User: How does a small protein grip a mostly helical surface where exposed hydrophobic side chains lie among acids and bases? The target is a DUF7344 domain-containing protein from Haloferax, and the binder has 70 residues.

Target: MAREMGGQETDAGGVFEALANPAQRELLFALADANPVDDETLDPAELLTSDGEVDIPERTQIGLYHVHLPKLDEFGFIRWDRENGQICTGDGWNDVAPVLDVIRENEERFPEGVL

Starting binder: SEIDPEKVIELYLDILEDEREVTFYFFDITEEEVEELVREYRKLNVEVEYGIKEKGGKRYVRLTLRRKEQ

The predicted pose of the binder on its target:
């Protein structure tokens, strides 16, 4: 079954929900760039550290661990190893990856600050 | 140390102005703690519901806050 029947119904809404949030997009793009074979993992807190910050802000940390990572993992786009604090692509990665490609190839057409 | 679930929700209440609802995931909260949290937030102008879920043998709580129309 090449089509993910349950995935189609959930994936369409889930893909756009995953992409609506800037932190979620940044995490997904970072995974796409890591040349992911299923076993390559990333530290999501490090990916969201910005501009000379030593630590991520508390609000960002709460959003990452209590809203964004669990949601992306629940949709299946990533696999989150909570015990080791790492993420990799999930079983549903191929439902979101093509959309990331389209976005990246058309970045200049988006309003400034959206991506 | 671990972030207190009550503080997590308080810090995120302002998101409800823009999105109407937000869902939080907690992995280390007891049912007693969840029920107390729900009681406290139902006293506010916020709809609260939760479910206990399991994935990969790991238990977690999904807790959704919605802004009441007013």
């Amino acid at each position: 079954m090449a089509r993910e029947m349950g995935g189609q119904e959930t994936d369409a809404g889930g893909v756009f929900e995953a992409l609506a949030n800037p932190a979620q997009r940044e995490l997904l793009f970072a995974l796409a760039d890591a040349n992911p074979v299923d076993d390559e993992t990333l530290d999501p807190a490090e990916l969201l550290t910005s501009d000379g910050e030593v630590d991520i802000p508390e609000r960002t940390q709460i959003g990452l661990y209590h809203v964004h990572l669990p949601k992306l993992d629940e949709f299946g786009f990533i696999r989150w190893d909570r015990e080791n604090g790492q993420i990799c692509t999930g079983d549903g990665w191929n439902d979101v990856a093509p959309v990331l490609d389209v976005i990246r190839e058309n970045e200049e057409r988006f309003p400034e600050g959206v991506l | 140390s671990e972030i207190d679930p009550e503080k997590v929700i308080e810090l995120y209440l302002d998101i409800l102005e823009d999105e109407r609802e937000v869902t939080f995931y907690f992995f280390d909260i007891t049912e007693e703690e969840v029920e107390e949290l729900v009681r406290e937030y139902r006293k506010l102008n916020v709809e609260v519901e939760y479910g206990i879920k399991e994935k990969g043998g790991k238990r977690y709580v999904r807790l959704t806050l919605r802004r009441k129309e007013q």

Reply: It has to cover the hydrophobic groups without leaving charges buried and unpaired. At the start, the binder's first helix lies against target R59, I62 and V67. Its first strand hydrogen-bonds to the backbone of target H66, the following loop reaches target P70, W80 and R82, and the other strands meet target D73 and E74. All structures and binding effects here are computed, not measured, and may be mistaken.

User: What happens with D4P, F27W and K58E in the binder?

Reply: They give a predicted gain. In the loop, W27 covers target P70, W80 and R82 as phenylalanine did, with a larger ring. Binder E58, on strand 3, forms a salt bridge with target R82, while binder D28 loses its own. P4 makes no lasting contact. No single change can take the credit, and all three carry into the running best.

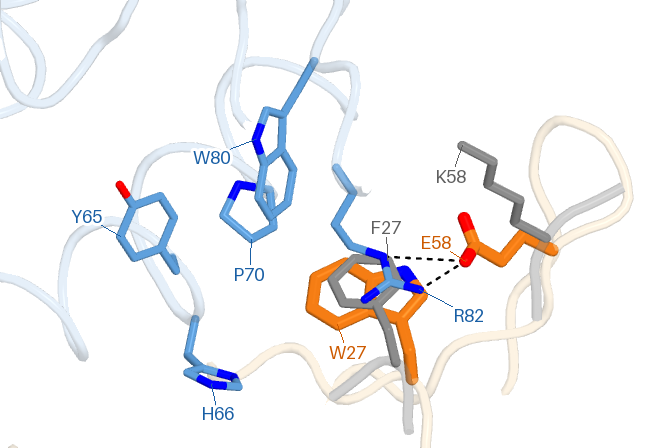
F27W and K58E near target P70, W80 and R82, with old side chains gray, new ones orange and target residues blue. Only one of the repeated predictions is pictured each time, with dashes for its possible hydrogen bonds; the text goes by what most predictions agree on, which may be fewer bonds.

User: And Y12I, W27F and K55M?

Reply: That design is a predicted loss. On helix 1, I12 lets go of target V67. On strand 2, M55 merely rests against target D73, where lysine made a salt bridge and a backbone hydrogen bond. F27 keeps the same partners. The missing polar bonds or the smaller ring could be responsible.

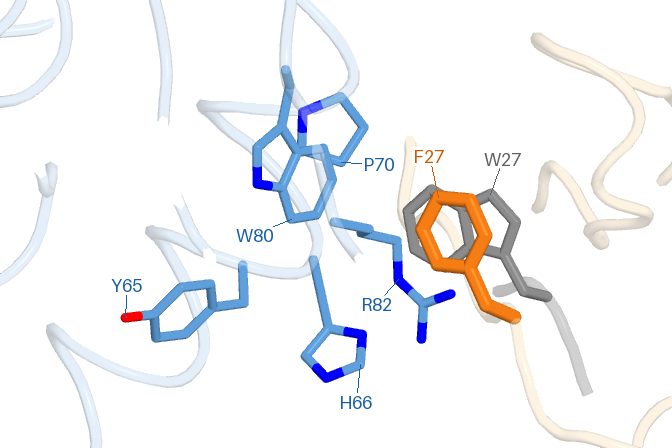
W27F beside target P70, W80 and R82.

User: What about T23E, on strand 1?

Reply: Predicted binding holds steady. Threonine only grazes target H66 and V67. Glutamate pairs with target K71 but also approaches the acidic target E17, so attraction and repulsion may cancel. The change is not kept.

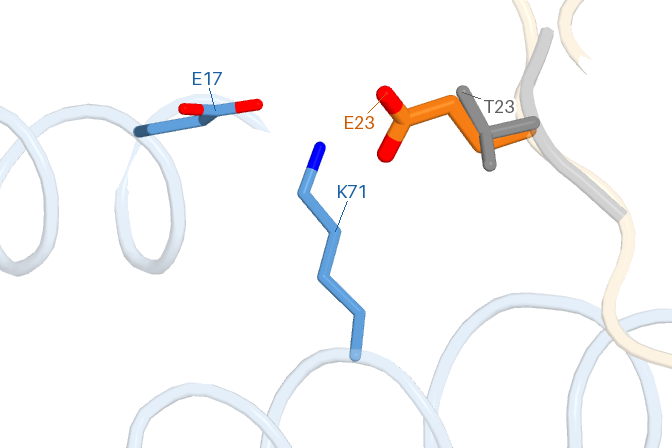
T23E with target E17 and K71.

User: How do Y12K, E58Y and Y60H fare?

Reply: The predicted loss is large. Binder K12 moves from target V67 to I62, Y58 cannot keep the salt bridge to target R82, and H60, on strand 3, drops the hydrogen bond to target E74. Binder Y25 and R62 also lose some packing, so the damage may be spread out.

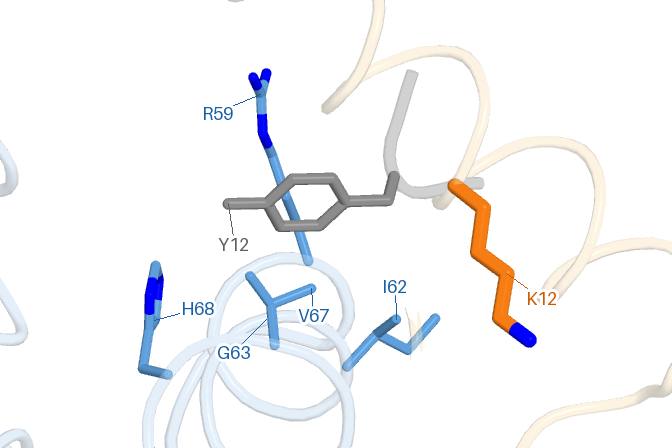
Y12K near target R59, I62 and V67.

User: Does L11I matter?

Reply: It brings neither a predicted gain nor a loss. This helix 1 residue still touches target I62 and adds R59. Two hydrophobic side chains of equal size seem interchangeable here, and leucine stays.

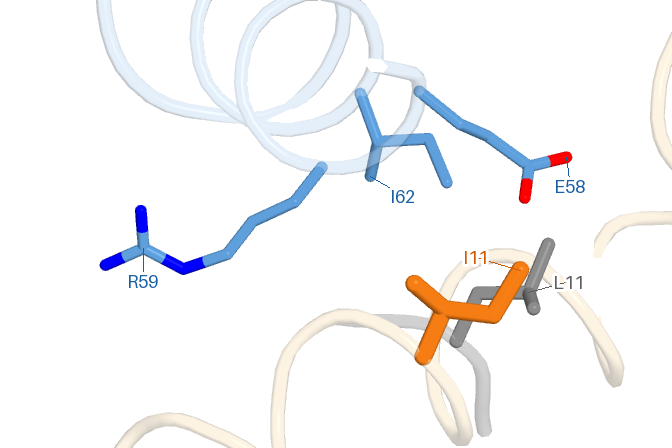
L11I with target E58, R59 and I62.

User: What if L11I comes with F26Y and Y60S?

Reply: Then there is a predicted loss. On strand 1, Y26 only brushes target H66, which phenylalanine sat against, and serine at 60 is too short to reach target E74. Since L11I alone is neutral, those two changes are the likelier causes.

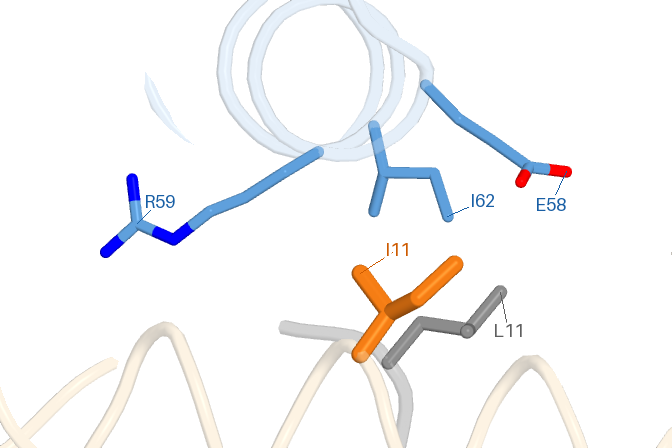
L11I against target E58, R59 and I62.

User: What does Y25Q do?

Reply: It causes a large predicted loss. Binder Y25, on strand 1, lays its ring across target P70, K71 and E74. Glutamine keeps the hydrogen bonds to target H66 and E74 and still touches P70, but the packing on K71 and E74 goes, as does binder R62's packing on E74. That suggests hydrogen bonds cannot substitute for the ring's broad surface.

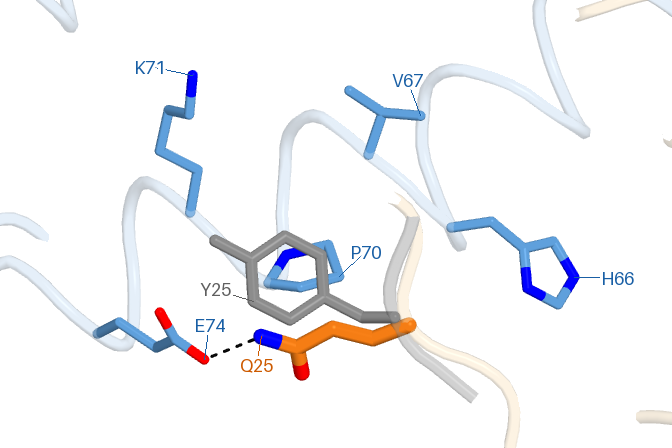
Y25Q with target H66, P70, K71 and E74.

User: And V8K, Y12F and F24Y?

Reply: Together they make a predicted loss. Valine at 8, on helix 1, nestles against target I62 and H66, which lysine hardly reaches. Binder F12 shifts from target V67 to I62, while Y24, on strand 1, stays on V67. Trading a hydrophobic contact for a charged side chain is a plausible cause, though it is not isolated.

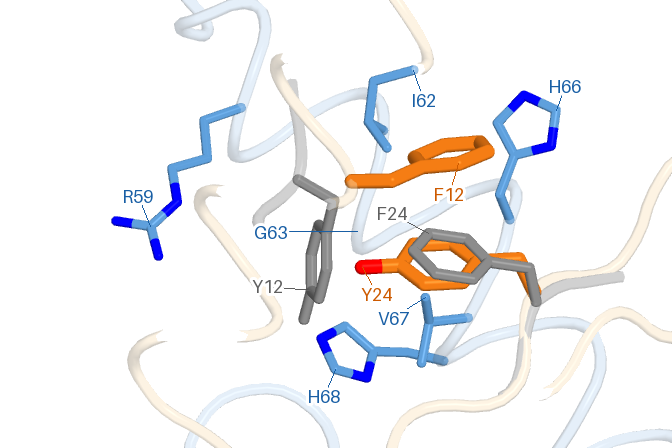
F24Y and Y12F near target I62, H66 and V67.

User: How about T23N?

Reply: The prediction is essentially unchanged. Asparagine, like threonine, only skims target H66 and V67, so this position appears peripheral. Threonine remains.

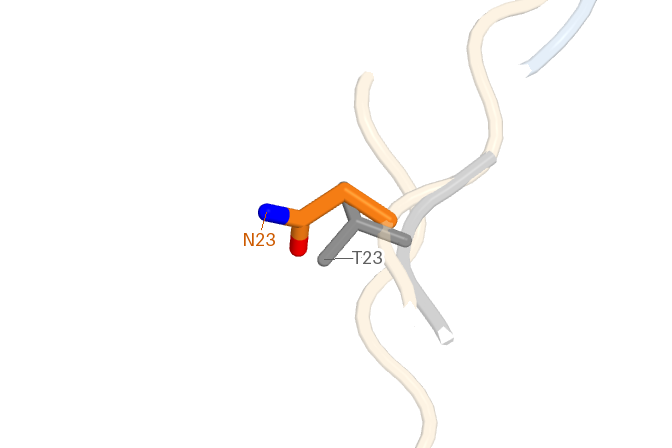
T23N, with no target residue near enough to be drawn.

User: What comes of I15R, Y25V and K55H?

Reply: A predicted loss. On helix 1, isoleucine lay against target R59, and arginine now sets positive charge beside positive charge. Binder V25 keeps its bonds to target H66 and its contact with P70, but loses K71 and E74. Binder H55 gives up target D73. Any of these could contribute.

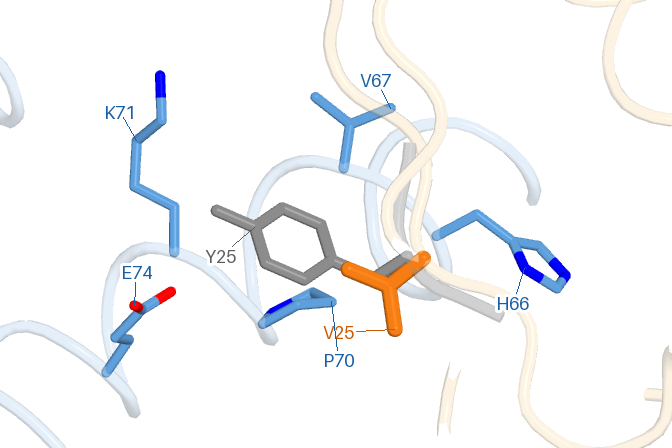
Y25V with target H66, P70, K71 and E74.

User: And Y25D alone?

Reply: Here the predicted loss is large. Aspartate holds on to target H66 and P70 but loses K71 and E74. Its charge may be unwelcome near target E74, though uncharged glutamine also fares badly, so the missing ring is the likely common cause.

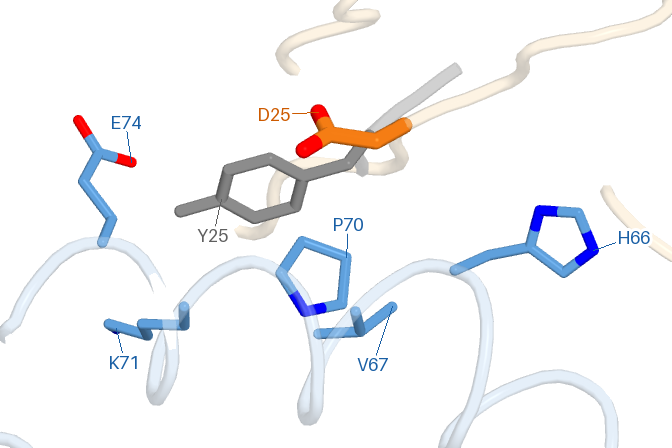
Y25D with target H66, P70, K71 and E74.

User: What is the effect of E58L in the binder?

Reply: Predicted binding stays about level. The salt bridge to target R82 disappears, and leucine finds no partner. That bridge therefore seems to contribute little, perhaps because water competes for both charges. Glutamate is retained.

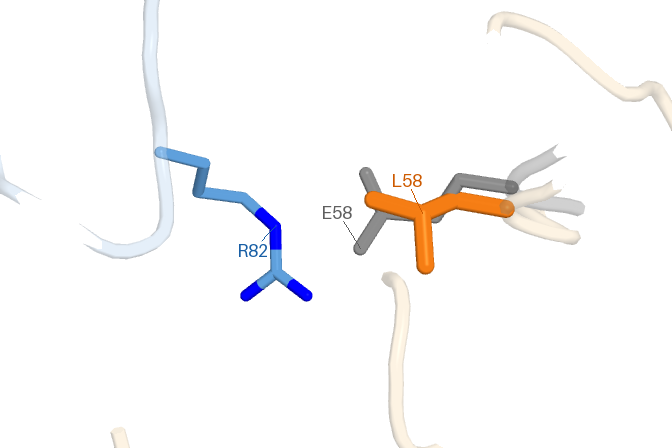
Binder E58L near target R82.

User: What about Y60W?

Reply: It comes out as a predicted loss. Tryptophan abandons tyrosine's hydrogen bond to target E74 and settles on target P70, W80 and R82, while binder W27 loses P70. The two large rings may be competing for one patch.

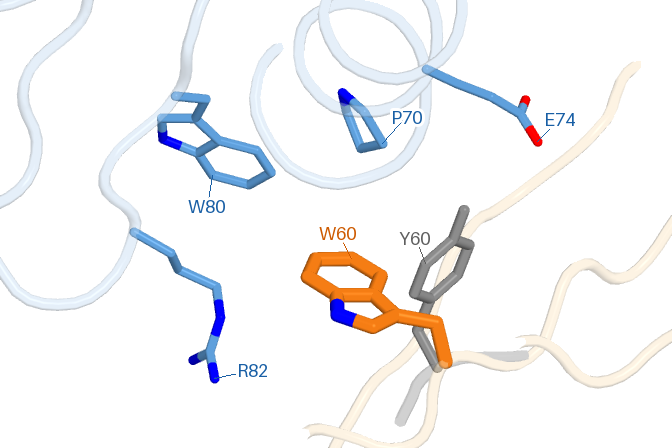
Y60W with target P70, E74, W80 and R82.

User: Suppose Y25Q is combined with E58Y and R62Y?

Reply: The result is a large predicted loss. Binder Q25 loses target K71 and E74 and hydrogen-bonds to R82, while binder Y58 swaps target R82 for E83. On strand 3, Y62 forfeits arginine's salt bridge to target E74. Y25Q alone is already very costly, so the others' share is unclear.

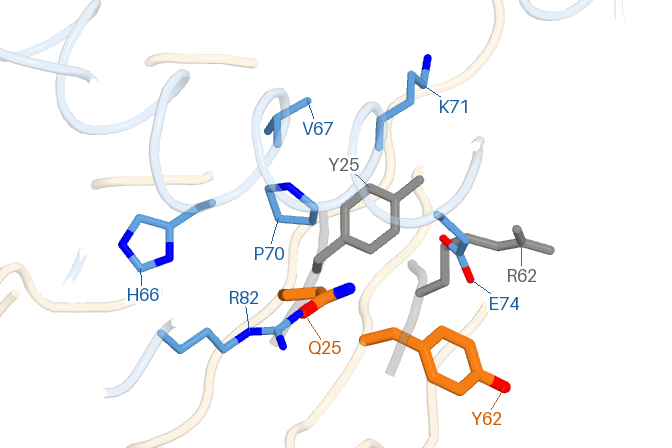
Y25Q and R62Y near target K71, E74 and R82.

User: And V8Y, F24W and R62I?

Reply: These add up to a large predicted loss. Binder Y8 leaves target I62 and H66, and W24 spreads from target V67 onto both. Binder I62 has no charge to pair with target E74. The wider ring at 24 apparently does not make up for what goes missing.

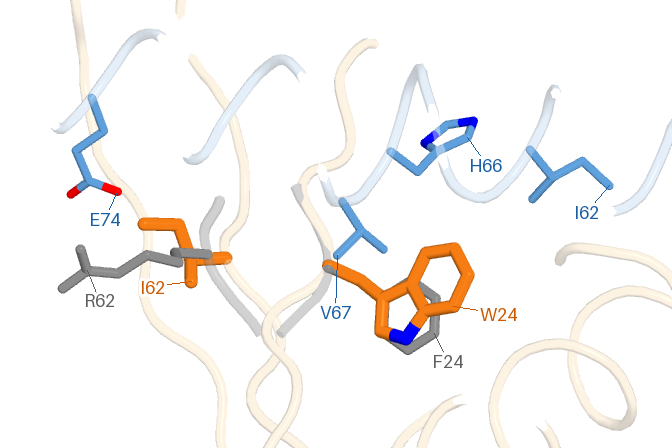
F24W and R62I with target I62, H66, V67 and E74.

User: What does Y12D do by itself?

Reply: It makes no clear predicted difference. Aspartate loses target V67 and only grazes I62, but binder L11, D14 and I15 pick up contacts with target E58, R59 and I62, respectively, which may compensate. Tyrosine stays, though it looks dispensable in this design.

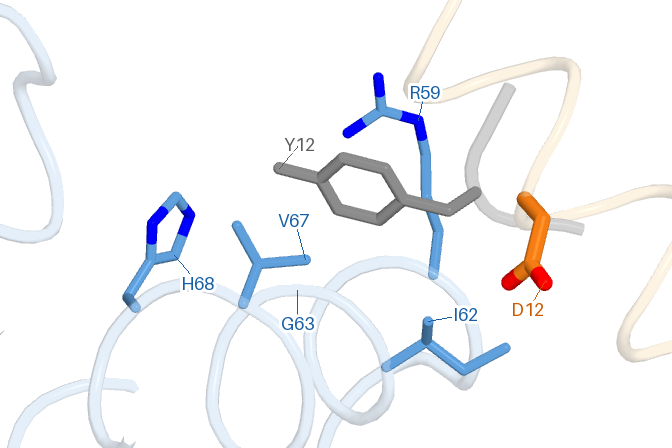
Y12D near target R59, I62 and V67.

User: How do L11F, Y25K and R62F turn out?

Reply: They produce a large predicted loss, and the binder shifts on the target. F11 spreads over target R59, I62, G63 and V67. Binder K25 forms a salt bridge to target E74, but lacks the ring's packing on K71 and E74, and binder F62 loses E74 altogether. The new charge pair seems a poor replacement for the tyrosine and arginine.

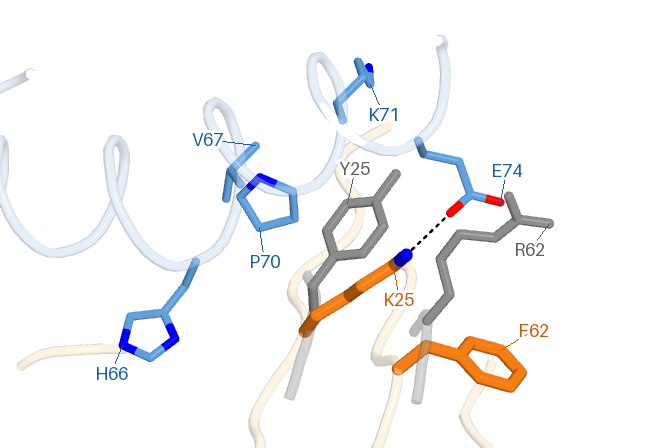
Y25K and R62F near target P70, K71 and E74.

User: What about I3F?

Reply: This is a predicted gain. Isoleucine, in the N-terminal loop, has no lasting target contact, whereas phenylalanine lies against target E58 and I62. The ring probably extends the hydrophobic cover over I62 and the carbon chain of E58. Binder Y12 and Y25 also add contacts with target R59 and H66, respectively. I3F joins the running best.

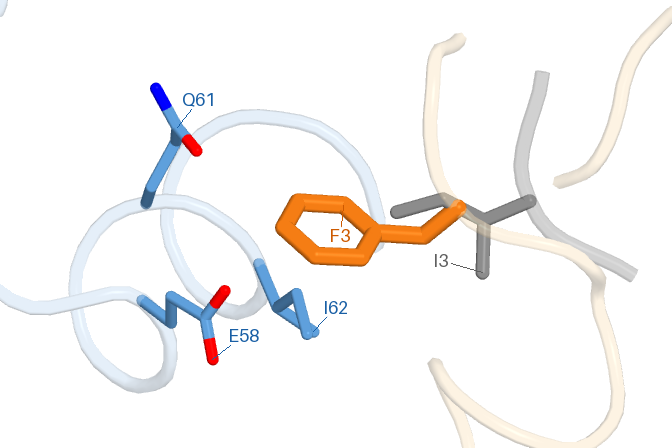
I3F with target E58, Q61 and I62.

User: And Y12D, W27M and E58Q on that design?

Reply: A large predicted loss follows. In the running best, binder Y12 now covers target R59, I62, G63 and V67 and hydrogen-bonds to H68. Aspartate keeps none of this, so it may cost more than it did before. Binder M27 retains its partners without an aromatic face, Q58 loses the salt bridge to target R82, and V8 comes away from target I62 and H66. The causes cannot be separated.

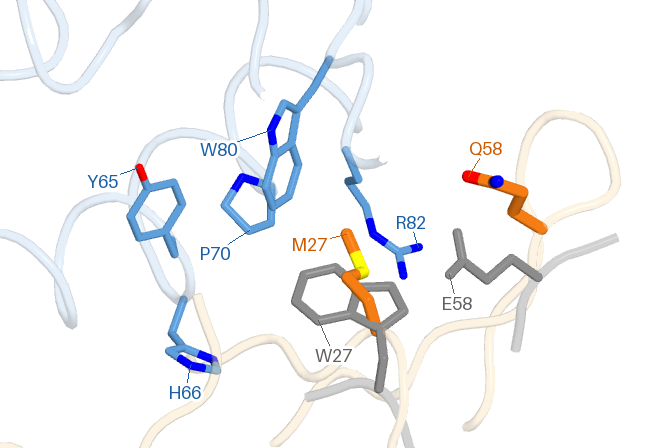
W27M and E58Q near target P70, W80 and R82.

User: Which design is best overall?

Reply: The one carrying I3F, D4P, F27W and K58E, a large predicted gain over the start, with a confidently modelled interface.

Final binder: SEFPPEKVIELYLDILEDEREVTFYFWDITEEEVEELVREYRKLNVEVEYGIKEKGGERYVRLTLRRKEQ

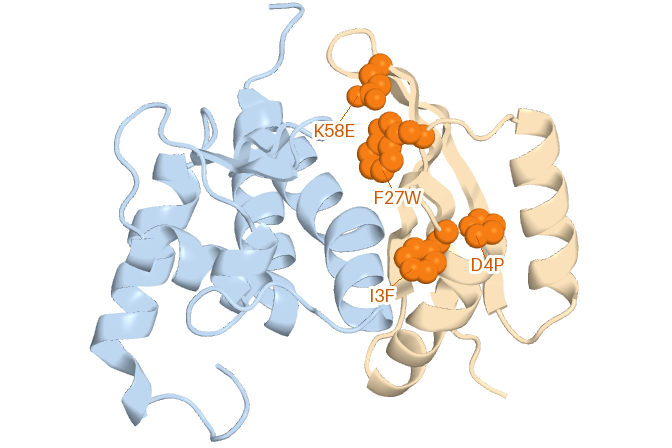
The whole final complex, with the target pale blue, the binder pale orange and side chains that differ from the start as orange spheres.

User: So what does this target want from a binder?

Reply: The predictions most clearly favor tyrosine at binder position 25, bonded to the backbone of target H66, with its ring across target P70, K71 and E74. They also favor phenylalanine at 3, against target E58 and I62, and tyrosine over tryptophan at 60, hydrogen-bonded to target E74.

Evidence from combined changes supports a compact hydrophobic residue at binder 8, phenylalanine at 26 on target H66, and tryptophan at 27 on target P70, W80 and R82. It also supports binder K55 and R62, paired with target D73 and E74. Binder 11 accepts leucine or isoleucine, 23 and 58 tolerate the single changes tried, and the value of tyrosine at 12 may depend on the surrounding design.

The things to avoid are removing the ring at binder 25, crowding W27 with a second tryptophan and, less certainly, stripping the target's acids of their partners or placing positive charge beside target R59.